The starting design was a 70-residue, three-helix minibinder set against a largely helical surface of its target, a MalT-like TPR region domain-containing protein from Bradyrhizobium. Every structure here was predicted, and every binding outcome was computed from those structures rather than measured.

Target sequence: MADTLAGLAGQLETRVKALRGADDDAALLAAARDAADQIERRCGAQDADAREALMMVQRWTFNAAADCWPGWSVSDKPINPDNLLAARELAERSLRLVRVLELGPLREATGVWMVGAFDLALGRYDDASQLLREAREQYLAASAPGLVLLTDGYIAIARRVGKHAADGDDLDQICARIAAGGFKDGDEWVAQLRTALQVFAREVSS

Starting binder sequence: SKSRLLRRARALFFLADVTNAAFGLISDDTIDGLKDVIDFLDNNDEISDDEEDKIDDFLNDAADIIYKYF

Predicted structure:
């Protein structure tokens, strides 16, 4: 039925896309993992279609993880740590593919950011801070100053929720810089940071 | 539900901003539409089934555009 790698990738993409927006994170994460496993199992070193199919795997795994990150909005559903671990593994798989396929420093920075974001959700605040600082330096080298400030905001959340000594800019200072920076979308970036703080501060307290 | 839609809209909005910072490839219409969805959800405690369907359709269309880059 799916005799070609491209045909298989198309069928698997349809399956993964059908689960986006569904209210079932575990099903989405499982579908993306299964799709990635099937493609990577089929990719021999010399397959002419392998690069394109692996780029699809890179996108499926990253996007499934991103859809399941709990810091985007407050929810009355409890955070499931098994889903966090599954999503983090997909984010790591995506980052490895960004590097192997040489997709560039901005995609690499964003992949590092996503793994760090899942360490934050898992309460691994030192690991999250280390990865977010790595992403920050890559965004800085890419001349993306809004993303540098946004990433500084997530580092500040990890510091505050992790109850470390204040050794850097406070989240309120970072939000003020974003608001003053003339960024088109700065108000929404501040709202995202405030939301993520609310989500992750609530989980520690519960 | 509203929380599900808002989560998805914010994830797509973040990825669109990252994509535009790098490549300039996501139209202002797509980004502004995501902001409009976020604003609508923030300003309304309840949404109708018709509104939820329209938002789902928009978010699926936006995802098809944005996820090509990630």
């Amino acid at each position: 039925m799916a005799d070609t790698l491209a045909g298989l990738a198309g069928q698997l993409e349809t399956r993964v896309k059908a689960l986006r927006g569904a209210d079932d994170d575990a099903a989405l994460l499982a579908a993306a993992r299964d799709a990635a496993d099937q493609i990577e199992r089929r990719c021999g070193a010399q397959d002419a279609d392998a690069r394109e199919a692996l780029m699809m795997v890179q996108r499926w795994t990253f996007n499934a993880a991103a859809d399941c990150w709990p810091g985007w909005s407050v929810s009355d559903k409890p955070i499931n740590p098994d889903n966090l671990l599954a999503a983090r593994e997909l984010a790591e798989r995506s980052l490895r593919l960004v590097r192997v396929l040489e997709l560039g420093p901005l995609r690499e920075a964003t992949g590092v950011w996503m793994v760090g974001a899942f360490d934050l959700a898992l309460g691994r605040y030192d690991d999250a801070s280390q990865l977010l600082r790595e992403a920050r330096e890559q965004y800085l080298a890419a001349s993306a100053p809004g993303l540098v400030l946004l990433t500084d905001g997530y580092i500040a959340i990890a510091r505050r929720v992790g109850k470390h000594a204040a050794d850097g800019d406070d989240l309120d200072q970072i939000c003020a810089r974003i608001a003053a920076g003339g960024f088109k979308d700065g108000d929404e970036w501040v709202a995202q940071l405030r939301t993520a703080l609310q989500v992750f501060a609530r989980e520690v307290s519960s | 539900s509203k929380s599900r839609l808002l989560r998805r809209a914010r994830a797509l909005f973040f990825l669109a901003d990252v994509t535009n910072a790098a490549f300039g490839l996501i139209s202002d219409d797509t980004i502004d539409g995501l902001k409009d969805v976020i604003d609508f959800l923030d300003n309304n405690d309840e949404i109708s089934d018709d509104e939820e369907d329209k938002i789902d359709d928009f978010l699926n269309d936006a995802a098809d555009i944005i996820y090509k880059y990630f």

The binder's first helix supplied much of the interface. Its Arg7, Arg10, Ala11 and Phe14 gathered around the target's Trp72, with the arginines also reaching the target's Asp25 and Glu188. The second helix faced the target's charged Lys184, Asp185 and Glu188, while the third helix and tail lay near the target's Arg20, Asn63 and Arg107. Each mutant was built on and compared with the baseline, the best design up to that point.

The first mutant had glutamate in place of Arg7 and proline in place of Leu15, and appeared in the predictions to fall far short of the baseline. Arg7 had formed a salt bridge with target Asp25 and a hydrogen bond to the backbone of target Asp67, while Leu15 had rested on target Phe62. The mutant could not be placed reliably, so its contacts were unknown. Charge repulsion and a proline disrupting the first helix were both plausible causes.

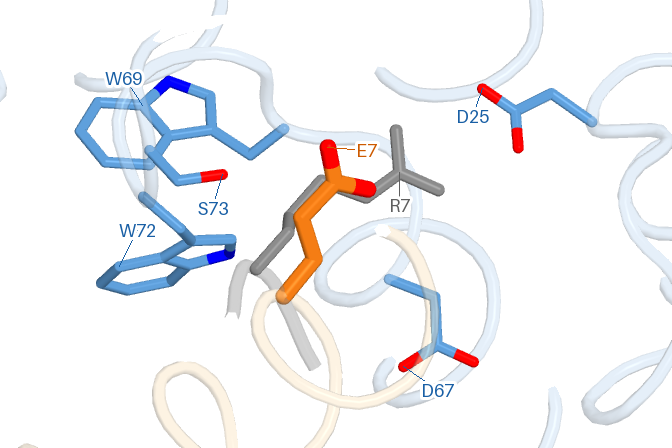
Glutamate in place of Arg7 near target Asp25, Asp67 and Trp72, with the old side chain gray, the new one orange and target residues blue. Each close-up shows one of several predicted models, with close polar atoms joined by dashes; the description keeps to bonds found in a majority of the models.

One would have expected the next mutant, with methionine in place of Ala21 and tyrosine in place of Asp32, to bind about as tightly as the baseline. The longer methionine reached from the first helix to target Gly146, Leu147 and Trp189. On the second helix, tyrosine traded a salt bridge with target Lys184 for simple packing. A gain may have offset a loss, and neither change was kept.

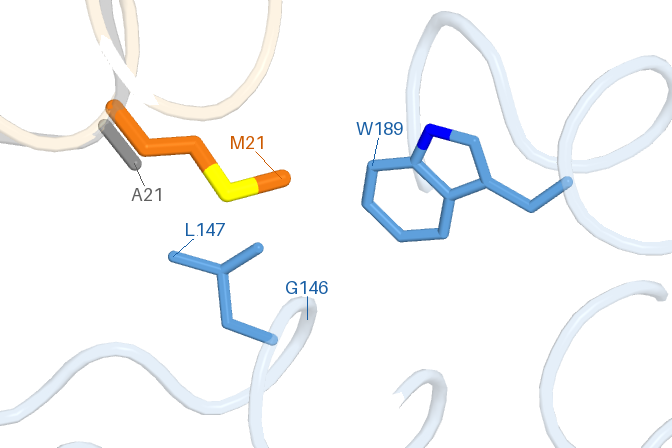
Methionine in place of Ala21, with target Gly146, Leu147 and Trp189.

Carrying leucine in place of Arg7 and tryptophan in place of Arg8, the binder was predicted to attach less firmly. Trp8 lay against target Arg20 and Gly21, as the arginine had. Leu7 still touched target Trp72, but a hydrocarbon side chain could not replace the polar bonds to target Asp25 and Asp67. Binder Arg10 also lost its salt bridge to target Glu188.

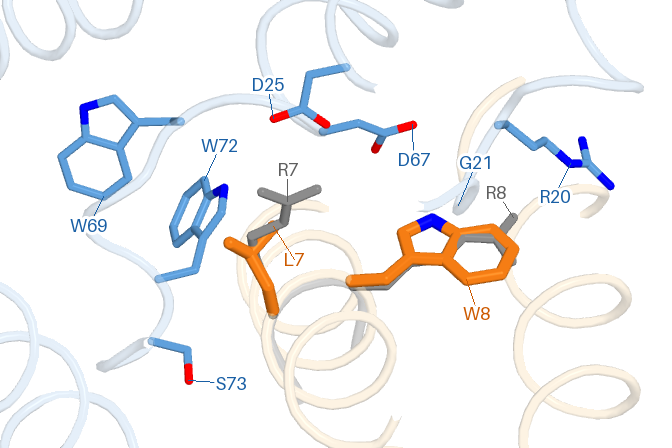
Leucine in place of Arg7 and tryptophan in place of Arg8, near target Arg20, Gly21, Asp25 and Trp72.

With methionine in place of Arg7 and histidine in place of Tyr67, the modelled binder appeared to underperform the baseline. Met7 packed against target Cys68 and Trp72 but offered no charge to target Asp25. On the third helix, His67 stayed on target Asn63 while losing the tyrosine's contacts with target Arg20 and Asp67. Either change could have been responsible.

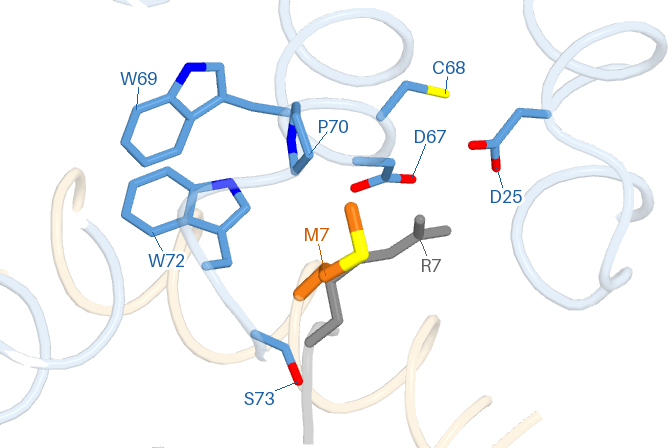
Methionine in place of Arg7, with target Asp25, Asp67, Cys68 and Trp72.

A mutant with histidine in place of Ala11 and serine in place of Asp56 was expected to bind more tightly, and became the baseline. Ala11 had touched only target Trp72. The histidine ring kept that contact, reached target Ala66, and hydrogen-bonded to target Asn63 and Asp67. Position 56, on the third helix, had no lasting contact before or after, so filling a partly polar space at position 11 seemed the likelier explanation, although the changes were not tested apart.

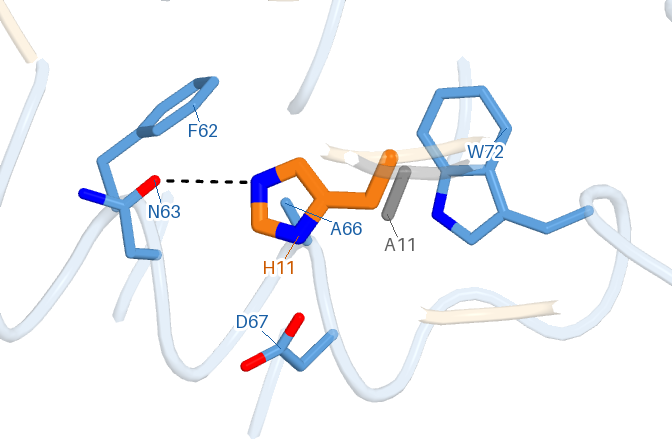
Histidine in place of Ala11, among target Asn63, Ala66, Asp67 and Trp72.

Carrying aspartate in place of Arg8 and valine in place of Arg10, the binder was predicted to attach far less firmly. Arg10 had bridged to target Glu188 and hydrogen-bonded to target Thr195 and the backbone of target Trp72. The short, nonpolar valine retained only packing against that tryptophan, and Asp8 lost touch with target Arg20 and Gly21. The missing polar network probably mattered, though both new residues were also poorer helix formers.

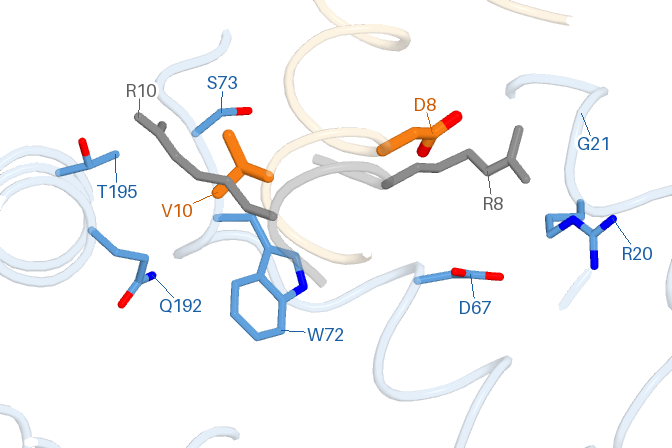
Valine in place of Arg10 and aspartate in place of Arg8, near target Arg20, Gly21, Trp72 and Thr195.

With serine in place of Leu6 and lysine in place of Asp17, the binder appeared weaker than the baseline in the predictions. Lys17 turned a like-charge encounter with target Asp185 into a salt bridge, which looked favorable. However, Ser6 only grazed target Ser73, where leucine had packed, and binder Arg10 and Ile38 lost contacts with target Glu188. Those losses may have outweighed the new charge pair.

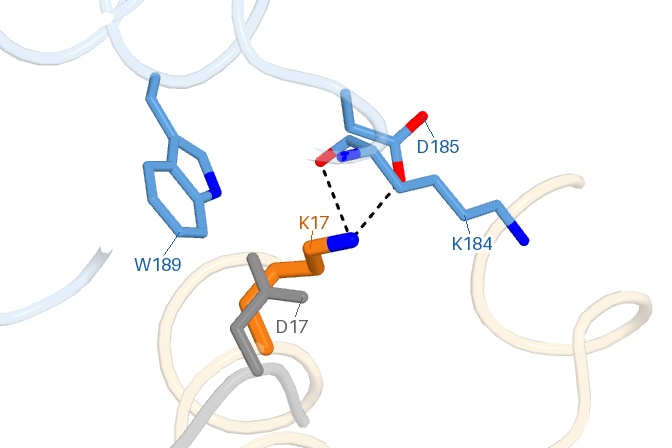
Lysine in place of Asp17, with target Lys184, Asp185 and Trp189.

One would have expected the mutant with phenylalanine in place of Arg7 and serine in place of Phe14 to bind far more weakly. Phe14 had nestled among target Trp72, Trp113 and Leu150, a hydrophobic patch poorly suited to a small polar residue. No dependable arrangement of the complex emerged, perhaps because that ring and the Arg7 salt bridge were removed together.

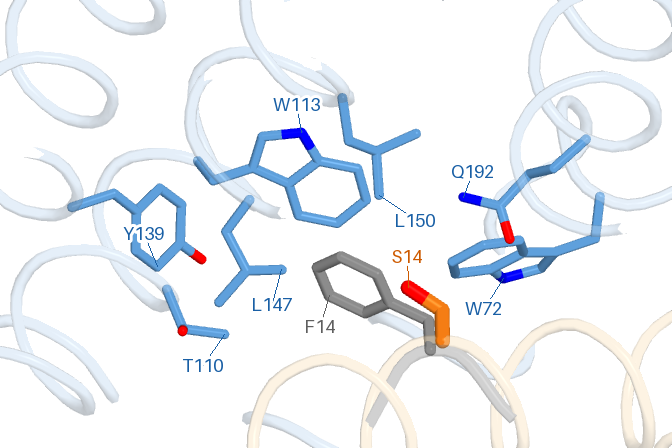
Serine in place of Phe14, with the mutant laid onto the earlier design's pose beside target Trp72, Trp113 and Leu150.

Carrying glutamine in place of Arg10 and arginine in place of Ile38, the binder was computed to hold less firmly. Arg38 took over the salt bridge to target Glu188 from the second helix, but Gln10 merely leaned on target Trp72, without the hydrogen bonds to its backbone or to target Thr195. Supplying the charge from elsewhere apparently did not replace all that Arg10 had done.

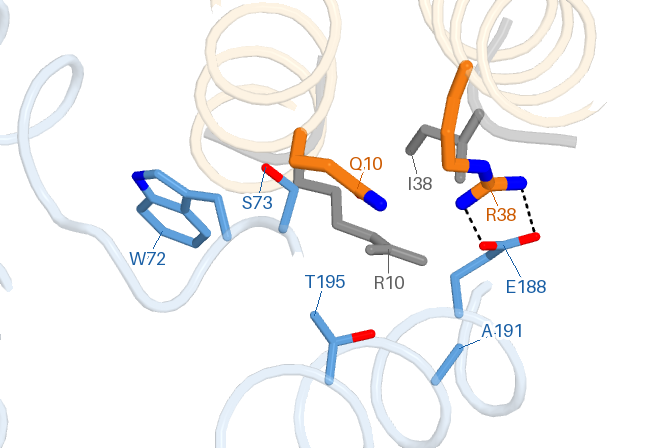
Glutamine in place of Arg10 and arginine in place of Ile38, near target Trp72, Glu188 and Thr195.

With lysine in place of both Arg4 and Asp17, the modelled binder appeared to outbind the baseline, and both changes were carried forward. Lys4 kept the baseline's salt bridge to target Asp25 while giving up hydrogen bonds to the target backbone. Binder Lys17 again paired with target Asp185 and bonded to the backbone of target Lys184, and binder Lys35 gained a bridge to target Asp187. The same change at position 17 had also appeared in a losing mutant, so its companion seemed to matter.

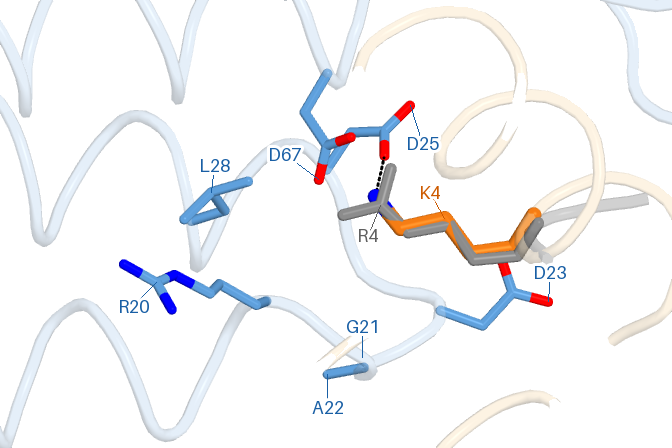
Lysine in place of Arg4, with target Arg20, Ala22, Asp25 and Asp67.

The mutant with serine in place of Phe14 and threonine in place of Tyr69 was expected to bind far more weakly. Thr69, on the third helix, preserved a backbone hydrogen bond to target Arg107. Ser14 held on to target Trp72 but abandoned target Thr110, Trp113 and Leu150, and the binder shifted. Both mutants lacking Phe14 had unsettled the pose, suggesting that the ring served as an anchor.

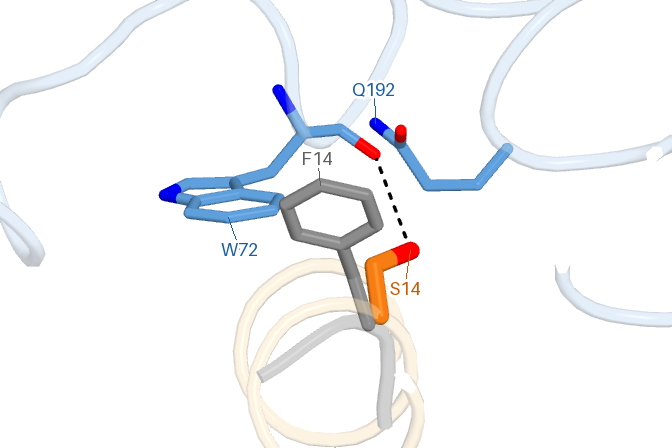
Serine in place of Phe14, with the old binder laid onto the new pose beside target Trp72 and Gln192.

Carrying valine in place of Leu15 and phenylalanine in place of Tyr67, the binder was predicted to attach more firmly, and became the baseline. Val15 only brushed target Phe62, where leucine had packed. Phe67 kept the packing against target Arg20 and Asn63 and a backbone hydrogen bond to target Arg59. The tyrosine hydroxyl had no target partner in the preceding baseline and may have been dispensable, but the contacts did not clearly explain the gain.

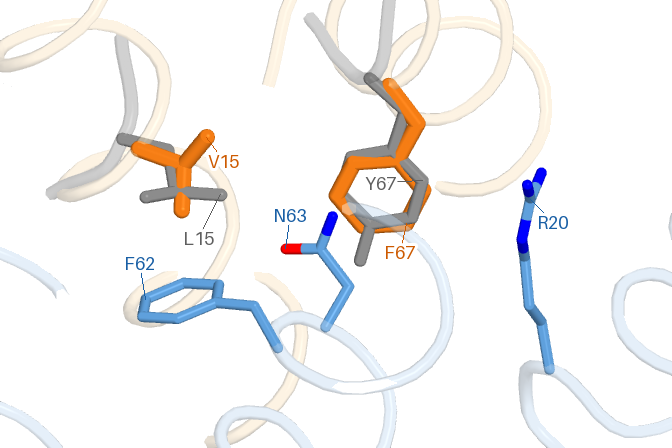
Phenylalanine in place of Tyr67 and valine in place of Leu15, near target Arg20, Phe62 and Asn63.

With histidine in place of Ile31 and arginine in place of Lys68, the binder appeared to trail the baseline in the predictions. His31, on the second helix, turned glancing contacts into packing against target Lys184 and a hydrogen bond to target Asp185. Position 68 remained barely within reach of target Arg59. Meanwhile, binder Lys17 lost its bond to the backbone of target Lys184, and binder Arg10 its bridge to target Glu188, which possibly cost more than was gained.

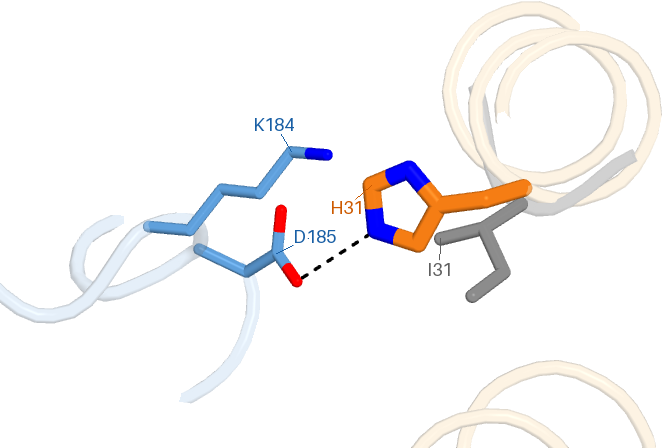
Histidine in place of Ile31, with target Lys184 and Asp185.

One would have expected the mutant with alanine in place of His11 and tyrosine in place of Phe67 to bind more weakly. Both changes restored starting residues. Tyr67 hydrogen-bonded to target Asp67, but Ala11 surrendered the histidine's bonds to target Asn63 and Asp67. This fitted a useful role for His11 without isolating it.

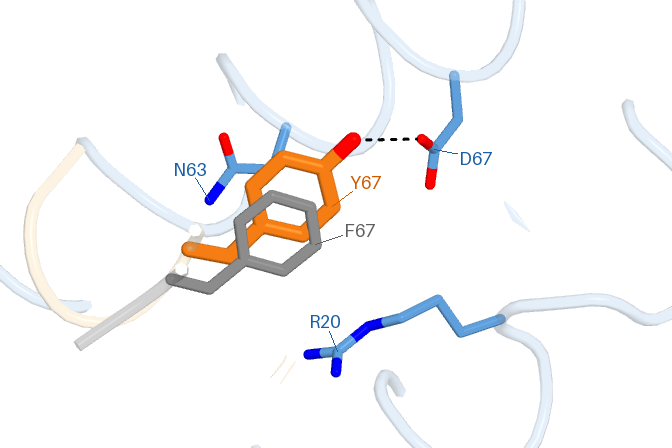
Tyrosine in place of Phe67, with target Arg20, Asn63 and Asp67.

Carrying leucine in place of Ser3 and asparagine in place of His11, the binder was predicted to attach far less firmly. Leu3, near the start of the first helix, still touched target Ser75 but lost the hydrogen bonds to target Ser73 and Val74. Asn11 kept the hydrogen bonds to target Asn63 and Asp67, yet no longer packed against either. Hydrogen bonding alone may have been a poor substitute for the ring.

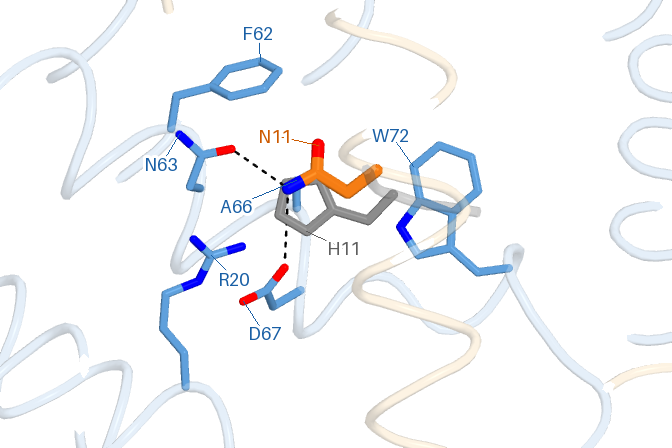
Asparagine in place of His11, among target Asn63, Ala66, Asp67 and Trp72.

With glutamine in place of Ser3 and valine in place of Ala22, the modelled binder appeared roughly to match the baseline, and neither change was kept. Val22 rested on target Leu106, as alanine had. Gln3 lost the same hydrogen bonds as Leu3 with little apparent cost, which pointed indirectly to Asn11 as the larger problem in the previous mutant.

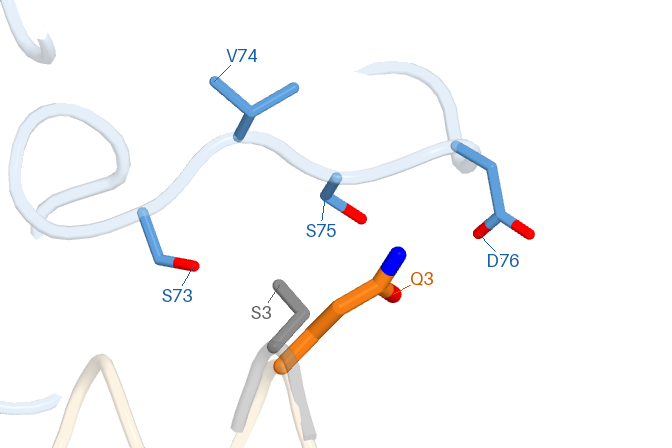
Glutamine in place of Ser3, beside target Ser73, Val74 and Ser75.

The best design overall therefore carried Lys4, His11, Val15, Lys17, Ser56 and Phe67. It was predicted to bind far better than the starting design, with a confidently modelled interface.

Final binder sequence: SKSKLLRRARHLFFVAKVTNAAFGLISDDTIDGLKDVIDFLDNNDEISDDEEDKISDFLNDAADIIFKYF

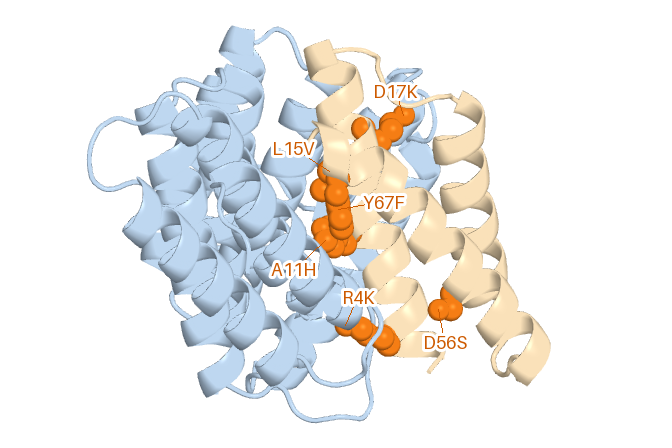
The whole final complex, with the target pale blue, the binder pale orange and side chains that differ from the start as orange spheres.

Because changes came in pairs, the lessons for single positions remained inferences. The predictions favored a first helix built around target Trp72, with a large hydrophobic ring at binder position 14 and a hydrogen-bonding ring, histidine, at position 11 facing target Asn63 and Asp67. They favored arginines at binder positions 7 and 10, able to pair with target Asp25 and Glu188 while also bonding to the target backbone. In supporting roles, they preferred lysines together at binder positions 4 and 17, opposite target aspartates, and phenylalanine at 67 together with valine at 15. They disfavored mutants that removed the positive charge at 7 or 10, shrank the side chain at 11 or 14, or put proline in the first helix, as well as those that added second-helix contacts while disturbing the bonds of Arg10.